Reading a minibinder's interface with an Arthrobacter protein

The starting design is a highly charged, largely helical minibinder of 94 residues, and it has no reliable modelled position on its target, an Rv2175c C-terminal domain-containing protein from Arthrobacter. Nothing here was measured in a lab: every structure and every outcome comes from computational prediction.

Starting design: SREERRRKYREFVRKERKIDKLFDKALAALLDDDDDDIDVSDEEFDLLNVDDIDEDDVKEYARREGADPDEAYREYIGSIRKAREVIRERLRRQ

Target: MNDRDTHQRHSSHPAAASRSVPSGKAAQALWQAMEKDGLYTITEAALRLGFGYGPNARASRLTGKGKVLAVKRGDKFLYPAFQFDEPGGRLLPAVKDVIRMGRSAGWTDEQVALWFYATNRSLRGKRPVEVRDDEEQLIGTAQKDMAG

Co-folded model of the target and the binder:
């Protein structure tokens, strides 16, 4: 079973993330693009979900469930803005499903975030973040790349 | 009297702490893909009634925390409405 480059049915281990997601210096440009789109603190992320200032607003609201992408940048965990439907006050449904798929495939949150920003052959060179509102297309692409 | 105001404010703070726990449950339900039942009683749900929230209490609490009282009140009322919507929808599905 050494055929790992012609068939997606063998993408059940961390090497699948390596093929779909750049690392090292190649990833640096993707991080910069994500930063330009926005990286929220936990308080800012809560606000985007409709939970503004309360007398005891708590950052811990987001950390315990792992349903939201959190990427470690330096000493902080930050929340990429692309995952939020800010007018709707919720997570984008298709993005939430992709996060779950990536974690089930053993991907780190950083790898899932970079996957959204890397150009993708199944999307004719577009990035998954550009089609994050197209549930069918996004999920289909993620199934091809993250299939376990 | 000063004692009555202090007692009223302490009562608000205790109620706010219960409401804050409901905010936590609502956020967890909003983020959660599972259909797990939400553990919120009818009594707890009734706390999420904006008509029962004293605007002056919220603004006083916000001032003590160094926040803008008008903005804090609007955001607090918005959070109560959001939490009520999310919890109501989850309870309906149960």
């Amino acid at each position: 079973m050494n055929d790992r480059d012609t068939h997606q049915r063998h993408s059940s281990h961390p090497a699948a993330a390596s093929r779909s997601v750049p690392s090292g210096k190649a990833a640096q440009a993707l991080w910069q693009a994500m930063e330009k789109d926005g990286l929220y603190t936990i308080t800012e992320a809560a606000l985007r979900l409709g939970f503004g200032y309360g007398p005891n607003a708590r950052a811990s609201r987001l950390t315990g469930k792992g349903k939201v992408l959190a990427v470690k940048r330096g000493d902080k965990f930050l929340y990429p803005a692309f995952q939020f439907d800010e007018p709707g006050g919720r997570l984008l449904p298709a993005v939430k499903d992709v996060i779950r798929m990536g974690r089930s495939a053993g991907w780190t949150d950083e790898q899932v975030a970079l996957w959204f920003y890397a150009t993708n052959r199944s999307l004719r060179g577009k990035r998954p973040v550009e089609v994050r509102d197209d549930e069918e297309q996004l999920i289909g692409t993620a199934q091809k790349d993250m299939a376990g | 009297s000063r004692e009555e105001r202090r007692r009223k404010y302490r009562e608000f703070v205790r109620k706010e702490r219960k409401i804050d726990k409901l905010f936590d449950k609502a956020l967890a339900a909003l983020l959660d893909d599972d259909d797990d039942d939400i553990d919120v009683s009818d009594e707890e749900f009734d706390l999420l009634n904006v008509d029962d929230i004293d605007e002056d209490d919220v603004k006083e609490y916000a001032r003590r925390e160094g926040a803008d009282p008008d903005e804090a009140y609007r955001e607090y009322i918005g959070s109560i409405r959001k939490a009520r919507e999310v919890i109501r929808e989850r309870l309906r599905r149960q």

Each round mutates the working design, meaning the best so far, and is compared with it. Mutations are always in the binder, and the target's residues are identified as such.

Q: Round 1 makes L30→V/A67→M, in helix 1 and a loop, with no dependable contacts to start from. Is this variant predicted to be a weaker or stronger partner for the target?

A: Stronger, it appears, and it becomes the working design. A pose emerges in which V30 grazes target L49 and F51, while M67 rests against target G54. These nonpolar contacts may help the binder settle, though neither mutation can be credited alone.

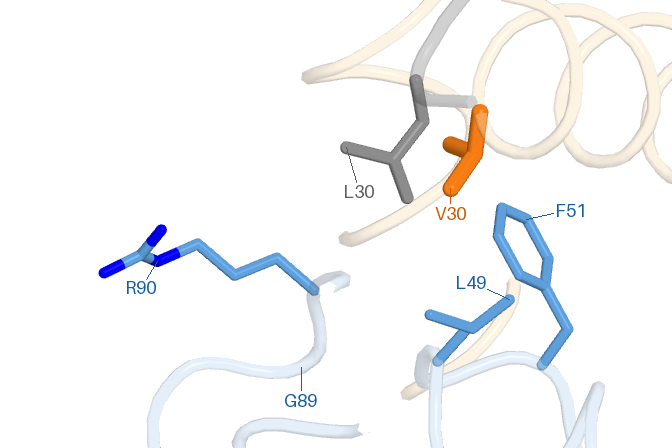
L30→V near target L49, F51, G89 and R90, with the old side chain gray, the new one orange and target residues blue. In every panel, a dashed line is a polar contact in that particular model; a bond that most other predictions lack is treated as absent in the text.

Q: Round 2 makes E16→D in helix 1, where the glutamate just brushes target P55. Is predicted binding diminished?

A: Yes, diminished, and E16 stays. The variant has no reliable pose. Aspartate keeps the charge but is shorter and less suited to a helix, so reach or helix stability may matter. The faint original contact explains little.

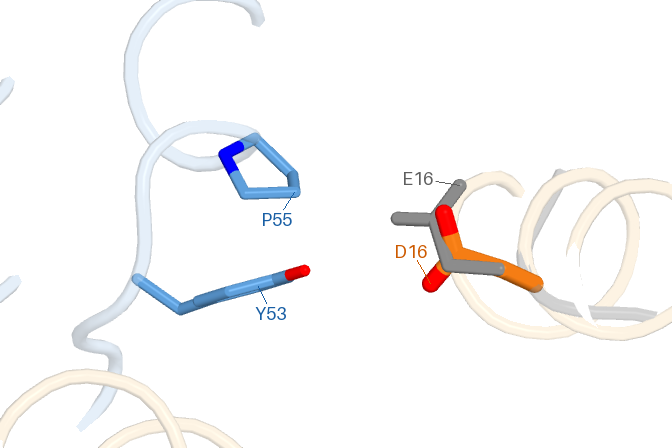
E16→D, laid onto the earlier design's pose, beside target Y53 and P55.

Q: Round 3 makes V30→L/K82→F. V30 lightly touches target L49 and F51. K82, in helix 4, lies against target G50 and F51 and hydrogen-bonds to the backbone of target G89. Would the pair help or hurt the modelled interaction?

A: Hurt, badly, and both are discarded. The pose becomes uncertain. Lysine offers a greasy stem for packing and an amine for hydrogen bonding, and phenylalanine cannot replace the amine. Undoing the earlier change at position 30 could also contribute.

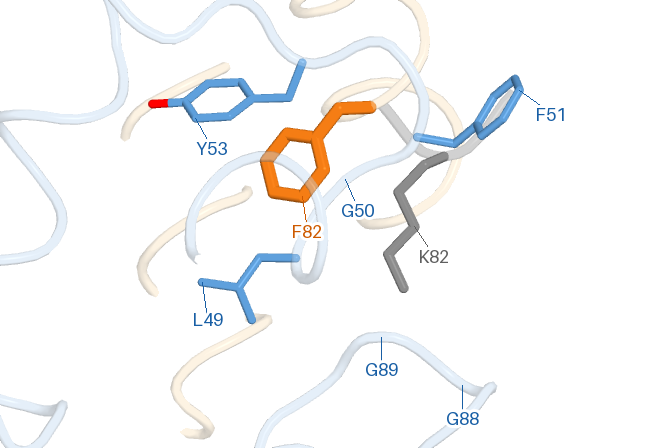
K82→F among target L49, G50, F51, Y53, G88 and G89.

Q: Round 4 makes E65→Q/A72→Q, in helices 3 and 4, where neither residue has a consistent target contact. Does the model make this a weaker or stronger partner?

A: Apparently neither, so the working design stands. Q65 still has no consistent contact. Q72 packs against target Y53 and hydrogen-bonds to the backbone of target G54, and binder E16 and F23 also settle against that tyrosine. Extra contacts need not improve a prediction.

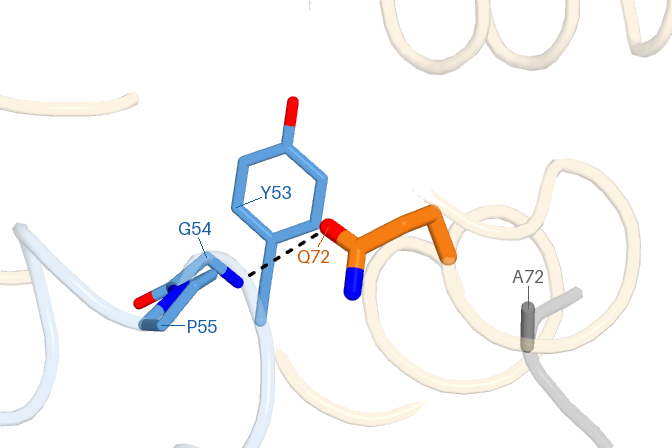
A72→Q beside target Y53, G54 and P55.

Q: Round 5 makes D20→E/D33→Q/K82→Y. D20, in helix 1, packs and forms a salt bridge with target R58. Loop residue D33 lies against target K96 and pairs with its charge and that of target R100. K82 holds target G50, F51 and G89. Is binding expected to diminish?

A: Yes, greatly; no reliable pose remains, and all three are dropped. The mutations lengthen one acid, neutralize another and replace the lysine's amine with a bulky phenol. Any of these could disrupt a polar contact.

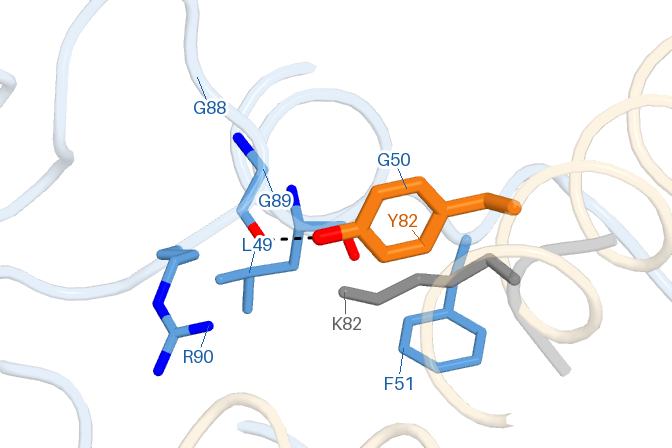
K82→Y among target L49, G50, F51, G88, G89 and R90.

Q: Round 6 makes F23→L in helix 1, where the ring barely reaches target F51. Would this help or hurt the predicted interaction?

A: Help, and L23 joins the working design. This gain belongs to a single mutation, yet the contacts do not explain it, since leucine also only grazes target F51. A smaller, more flexible hydrophobic side chain may simply fit more easily.

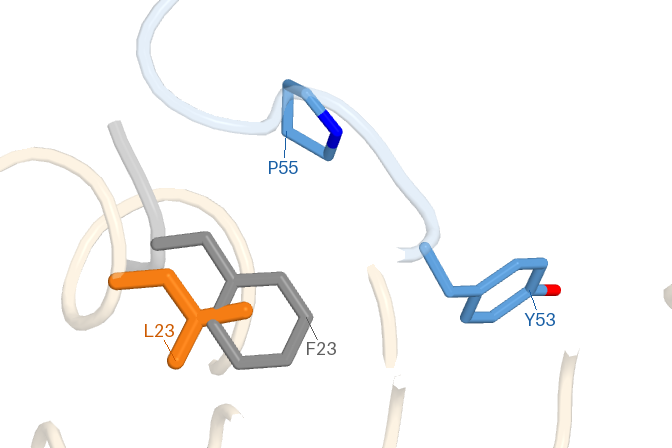
F23→L near target Y53 and P55.

Q: Round 7 makes D24→M/A62→M. D24, in helix 1, forms a salt bridge with target R61, while A62, in helix 3, has no regular contact. Is the variant a weaker or stronger partner in the model?

A: Weaker, it appears, and it is set aside. M24 packs against target R61, M62 meets target Y53, and binder S79 gains a hydrogen bond to that tyrosine's backbone. The added contacts probably fail to repay the lost charge pair, although M62 may carry its own cost.

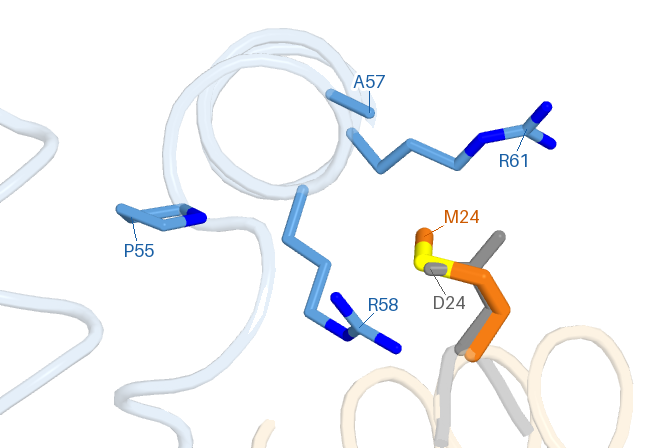
D24→M beside target P55, A57, R58 and R61.

Q: Round 8 makes L23→G/L27→R, both in helix 1. L23 skims target F51, and L27 packs against target L49 and F51. Is computed binding diminished?

A: Yes, severely, and both leucines stay. The model can no longer place the binder with confidence. Glycine removes a side chain and tends to loosen a helix, while arginine brings charge to a nonpolar patch near the target's own arginines. Either could be responsible.

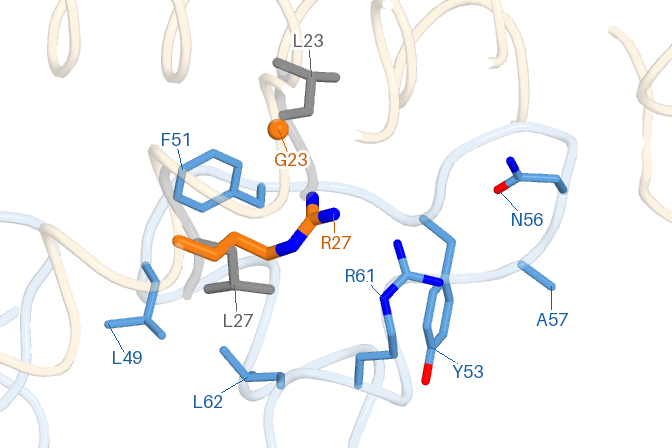
L27→R and L23→G near target L49, F51, Y53, N56, A57, R61 and L62.

Q: Round 9 makes A72→N/A83→I in helix 4. A72 has no steady contact, and A83 just touches target F51. Would these help or hurt the modelled interaction?

A: Hurt, by a wide margin, leaving no dependable pose, and neither is kept. Asparagine suits helices less well than alanine or glutamine, and branched isoleucine may crowd the space beside target F51. The sparse contacts cannot settle the cause.

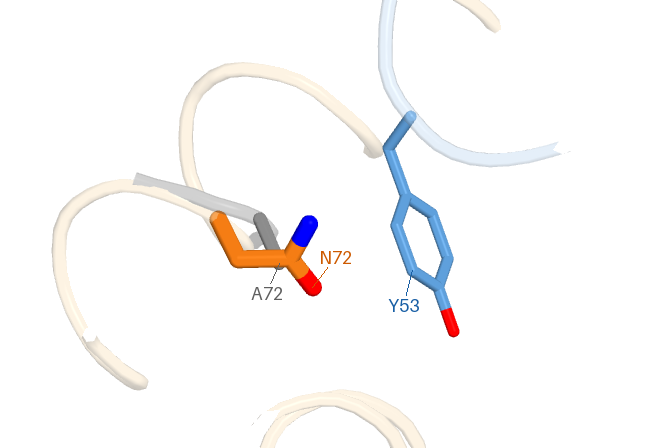
A72→N, laid onto the earlier design's pose, beside target Y53.

Q: Round 10 makes D20→A/K82→S. D20 pairs with target R58, and K82 packs on target G50 and F51 while bonding to the backbone of target G89. Is the predicted partner weaker or stronger?

A: Much weaker, it appears, with no reliable pose, so the pair is rejected. Alanine cannot form a salt bridge, and serine is probably too short for lysine's job. Aromatic and small replacements for K82 have now both accompanied large losses, though always alongside other mutations.

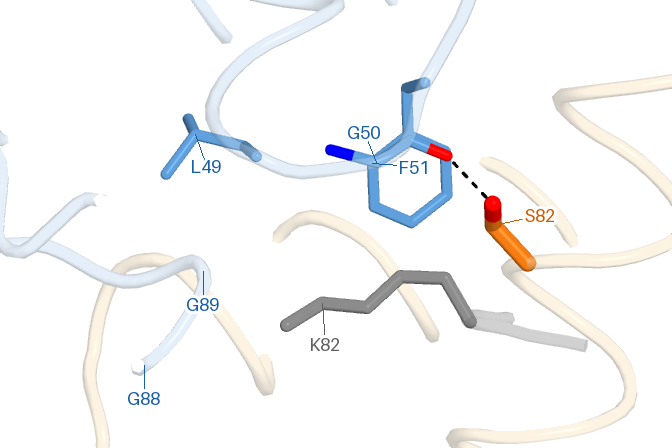
K82→S among target L49, G50, F51, G88 and G89.

Q: Round 11 makes L27→V/A62→F. L27 sits against target L49 and F51, whereas A62 makes no lasting contact. Is binding diminished in the prediction?

A: Yes, sharply, and the working design is unchanged. V27 keeps target F51 but loses L49, and F62 only brushes target G54. Position 27 may need leucine's reach as well as its nonpolar character. Bulk at position 62, also present in round 7, is another suspect.

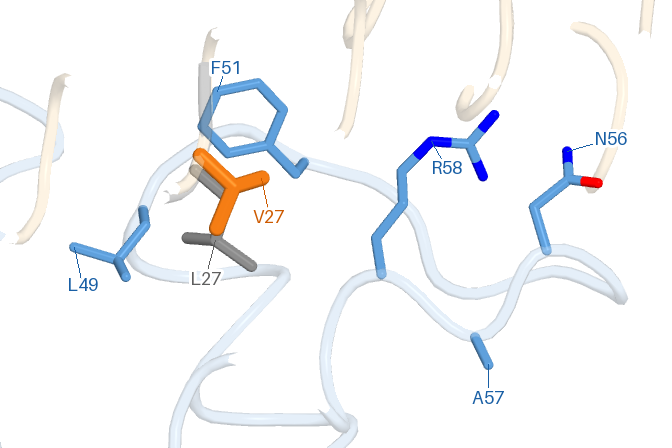
L27→V near target L49, F51, N56, A57 and R58.

Q: Round 12 makes E16→P/E75→S. E16 grazes target P55. E75, in helix 4, packs against target G52 and hydrogen-bonds to the backbone of target Y53. Would this help or hurt the computed interaction?

A: Hurt, so both glutamates remain. P16 barely meets target N56, and S75 keeps the hydrogen bond but loses the packing. Proline may distort helix 1, and the shorter serine probably covers less of the target's loop.

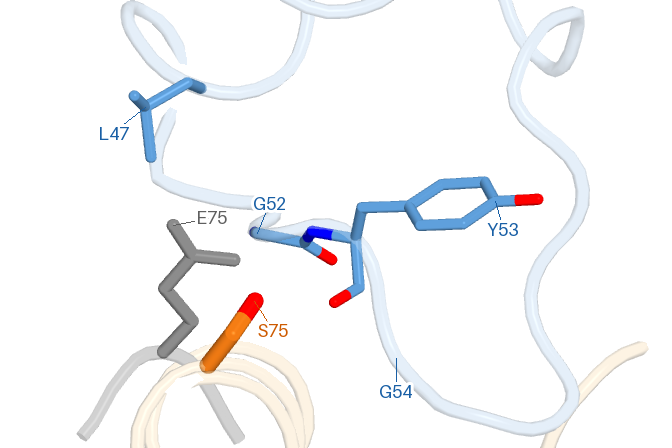
E75→S beside target L47, G52, Y53 and G54.

Q: Round 13 makes A72→P/Y76→R/A83→M, all in helix 4. A72 and Y76 have no consistent contacts, and A83 lightly touches target F51. Is this variant expected to be a weaker or stronger partner?

A: Far weaker, it appears, and it is discarded. P72 and R76 find no steady contact, M83 packs against target F51, and the pose shifts. Binder L23, L27 and V30 gain packing on target F51, A46 and L49 respectively, but L27 leaves target L49, and binder E75 and S79 lose their contacts with target G52. Proline or the added bulk may unseat helix 4.

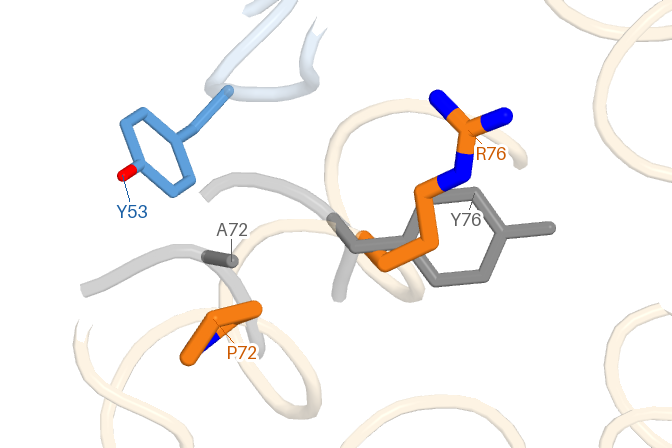
Y76→R and A72→P near target Y53.

Q: Round 14 makes L23→Q/L31→W/E65→Q. L23 grazes target F51, L31 in helix 1 packs against target V68 and L91, and E65 has no regular contact. Is predicted binding diminished?

A: No; it is enhanced, and all three are carried forward. W31 nestles among target I42, A45, L49, L62, K65, V68 and Y79. It hydrogen-bonds to the backbones of target G64 and K65, and its own backbone bonds to that of target K67. Q23 packs against target R58, and Q65 hydrogen-bonds to target Y53.

The pose shifts too. Binder D24 and L27 engage target R58, V30 moves from target F51 to L49, L27 leaves target L49, and binder D32 loses a salt bridge to target K67. The large indole filling a mostly hydrophobic pocket is the likeliest driver, though it is not tested alone.

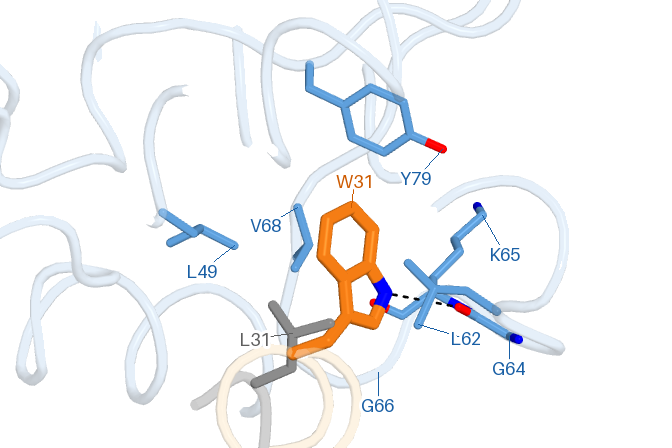
L31→W among target L49, L62, G64, K65, G66, V68 and Y79.

Q: Round 15 makes Q23→L/A72→Q. Q23 rests on target R58, and A72 now rests on target Y53. Would the pair help or hurt the modelled interaction?

A: Help, and both enter the working design. L23 packs against target Y53 as well as R58, Q72 only skims that tyrosine, and binder E16 gains a hydrogen bond to it. Binder Y61 and M67 lose their packing on target Y53, and W31 loses its packing on target K65. Leucine plausibly suits the space between an aromatic ring and an arginine's stem, but Q72 may share the credit.

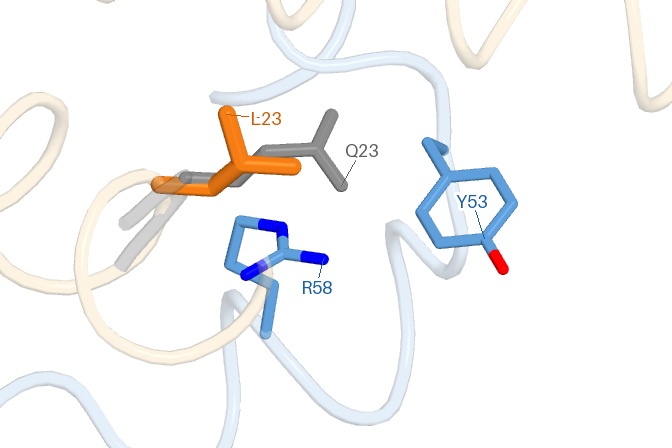
Q23→L beside target Y53 and R58.

Q: Round 16 makes A26→F/R90→D. A26, in helix 1, packs against target F51, while binder R90, in helix 4, has no steady contact. Does the model show a weaker or stronger partner?

A: Much weaker, it appears, and neither is kept. F26 still meets target F51, and D90 has no steady contact. Binder E16 and Y61 gain packing on target Y53, but L23 loses it, and W31 loses target I42. A large ring where alanine fits may lever helix 1 out of place, although the charge reversal could also matter.

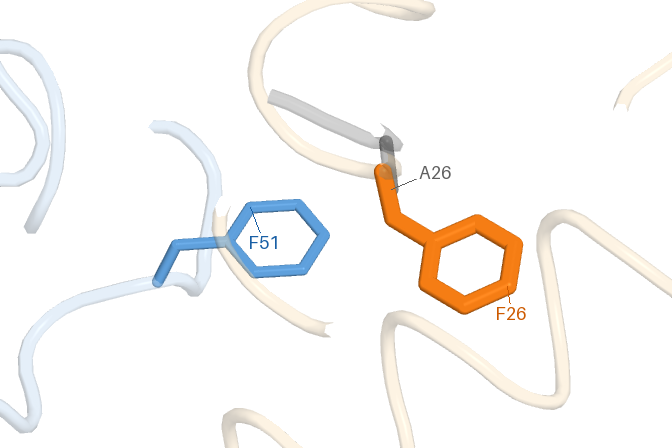
A26→F beside target F51.

Q: Round 17 makes A28→D/W31→L in helix 1. A28 barely reaches target L62. W31 packs among target I42, A45, L49, L62, V68 and Y79 and shares a backbone hydrogen bond with target K67. Is computed binding diminished?

A: Yes, diminished, so the working design stands. L31 packs only against target L62 and K65. D28 packs and forms a salt bridge with target K65, and binder E16, L27 and V30 gain packing on target Y53, R61 and F51 respectively. These additions seem not to make up for an underfilled pocket, which agrees with round 14.

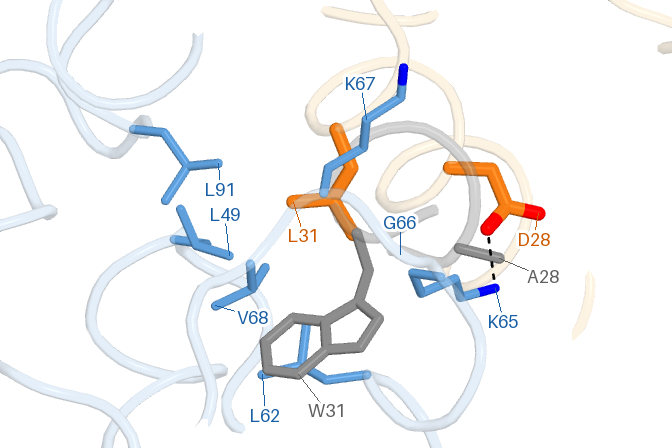
W31→L and A28→D near target L49, L62, K65, G66, K67, V68 and L91.

The best design overall comes from round 15 and carries F23→L/L30→V/L31→W/E65→Q/A67→M/A72→Q. It is predicted to be a far better partner than the start, with a confidently modelled interface.

Final design: SREERRRKYREFVRKERKIDKLLDKALAAVWDDDDDDIDVSDEEFDLLNVDDIDEDDVKEYARRQGMDPDEQYREYIGSIRKAREVIRERLRRQ

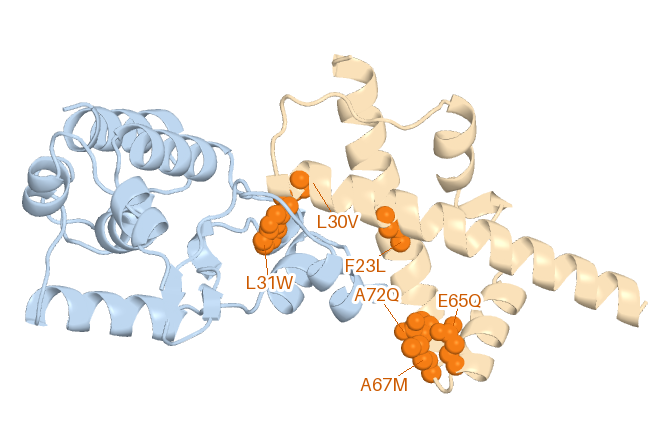
The whole final complex, with the target pale blue, the binder pale orange and side chains that differ from the start as orange spheres.

The predictions favor a binder whose helix 1 presents a graded hydrophobic face. Tryptophan at 31 fills the pocket lined by target I42, A45, L49, L62, V68 and Y79. Leucine at 27 covers target F51, R58 and L62, and leucine at 23 meets target Y53 and R58. Smaller residues complete the face, with alanine at 26 against target F51 and valine at 30 against target L49. Alongside them, the predictions favor aspartates at 20 and 24 to pair with target R58 and R61, and glutamate at 16 to hydrogen-bond with target Y53.

On helix 4, the favored residues follow the target's loop from G50 to Y53. Binder E75 and Y76 pack against it, binder S79 hydrogen-bonds to its backbone, and binder K82 lies along target G50 and F51 while reaching the backbone of target G89.

The predictions disfavor shortening the side chains at 16, 27, 31 or 75, adding bulk at 26, 62 or 83, replacing the aspartates at 20 and 24 or the lysine at 82, and putting proline or glycine into the contacting helices. Only F23→L and E16→D were tested singly, so the other preferences are inferred from combined mutations.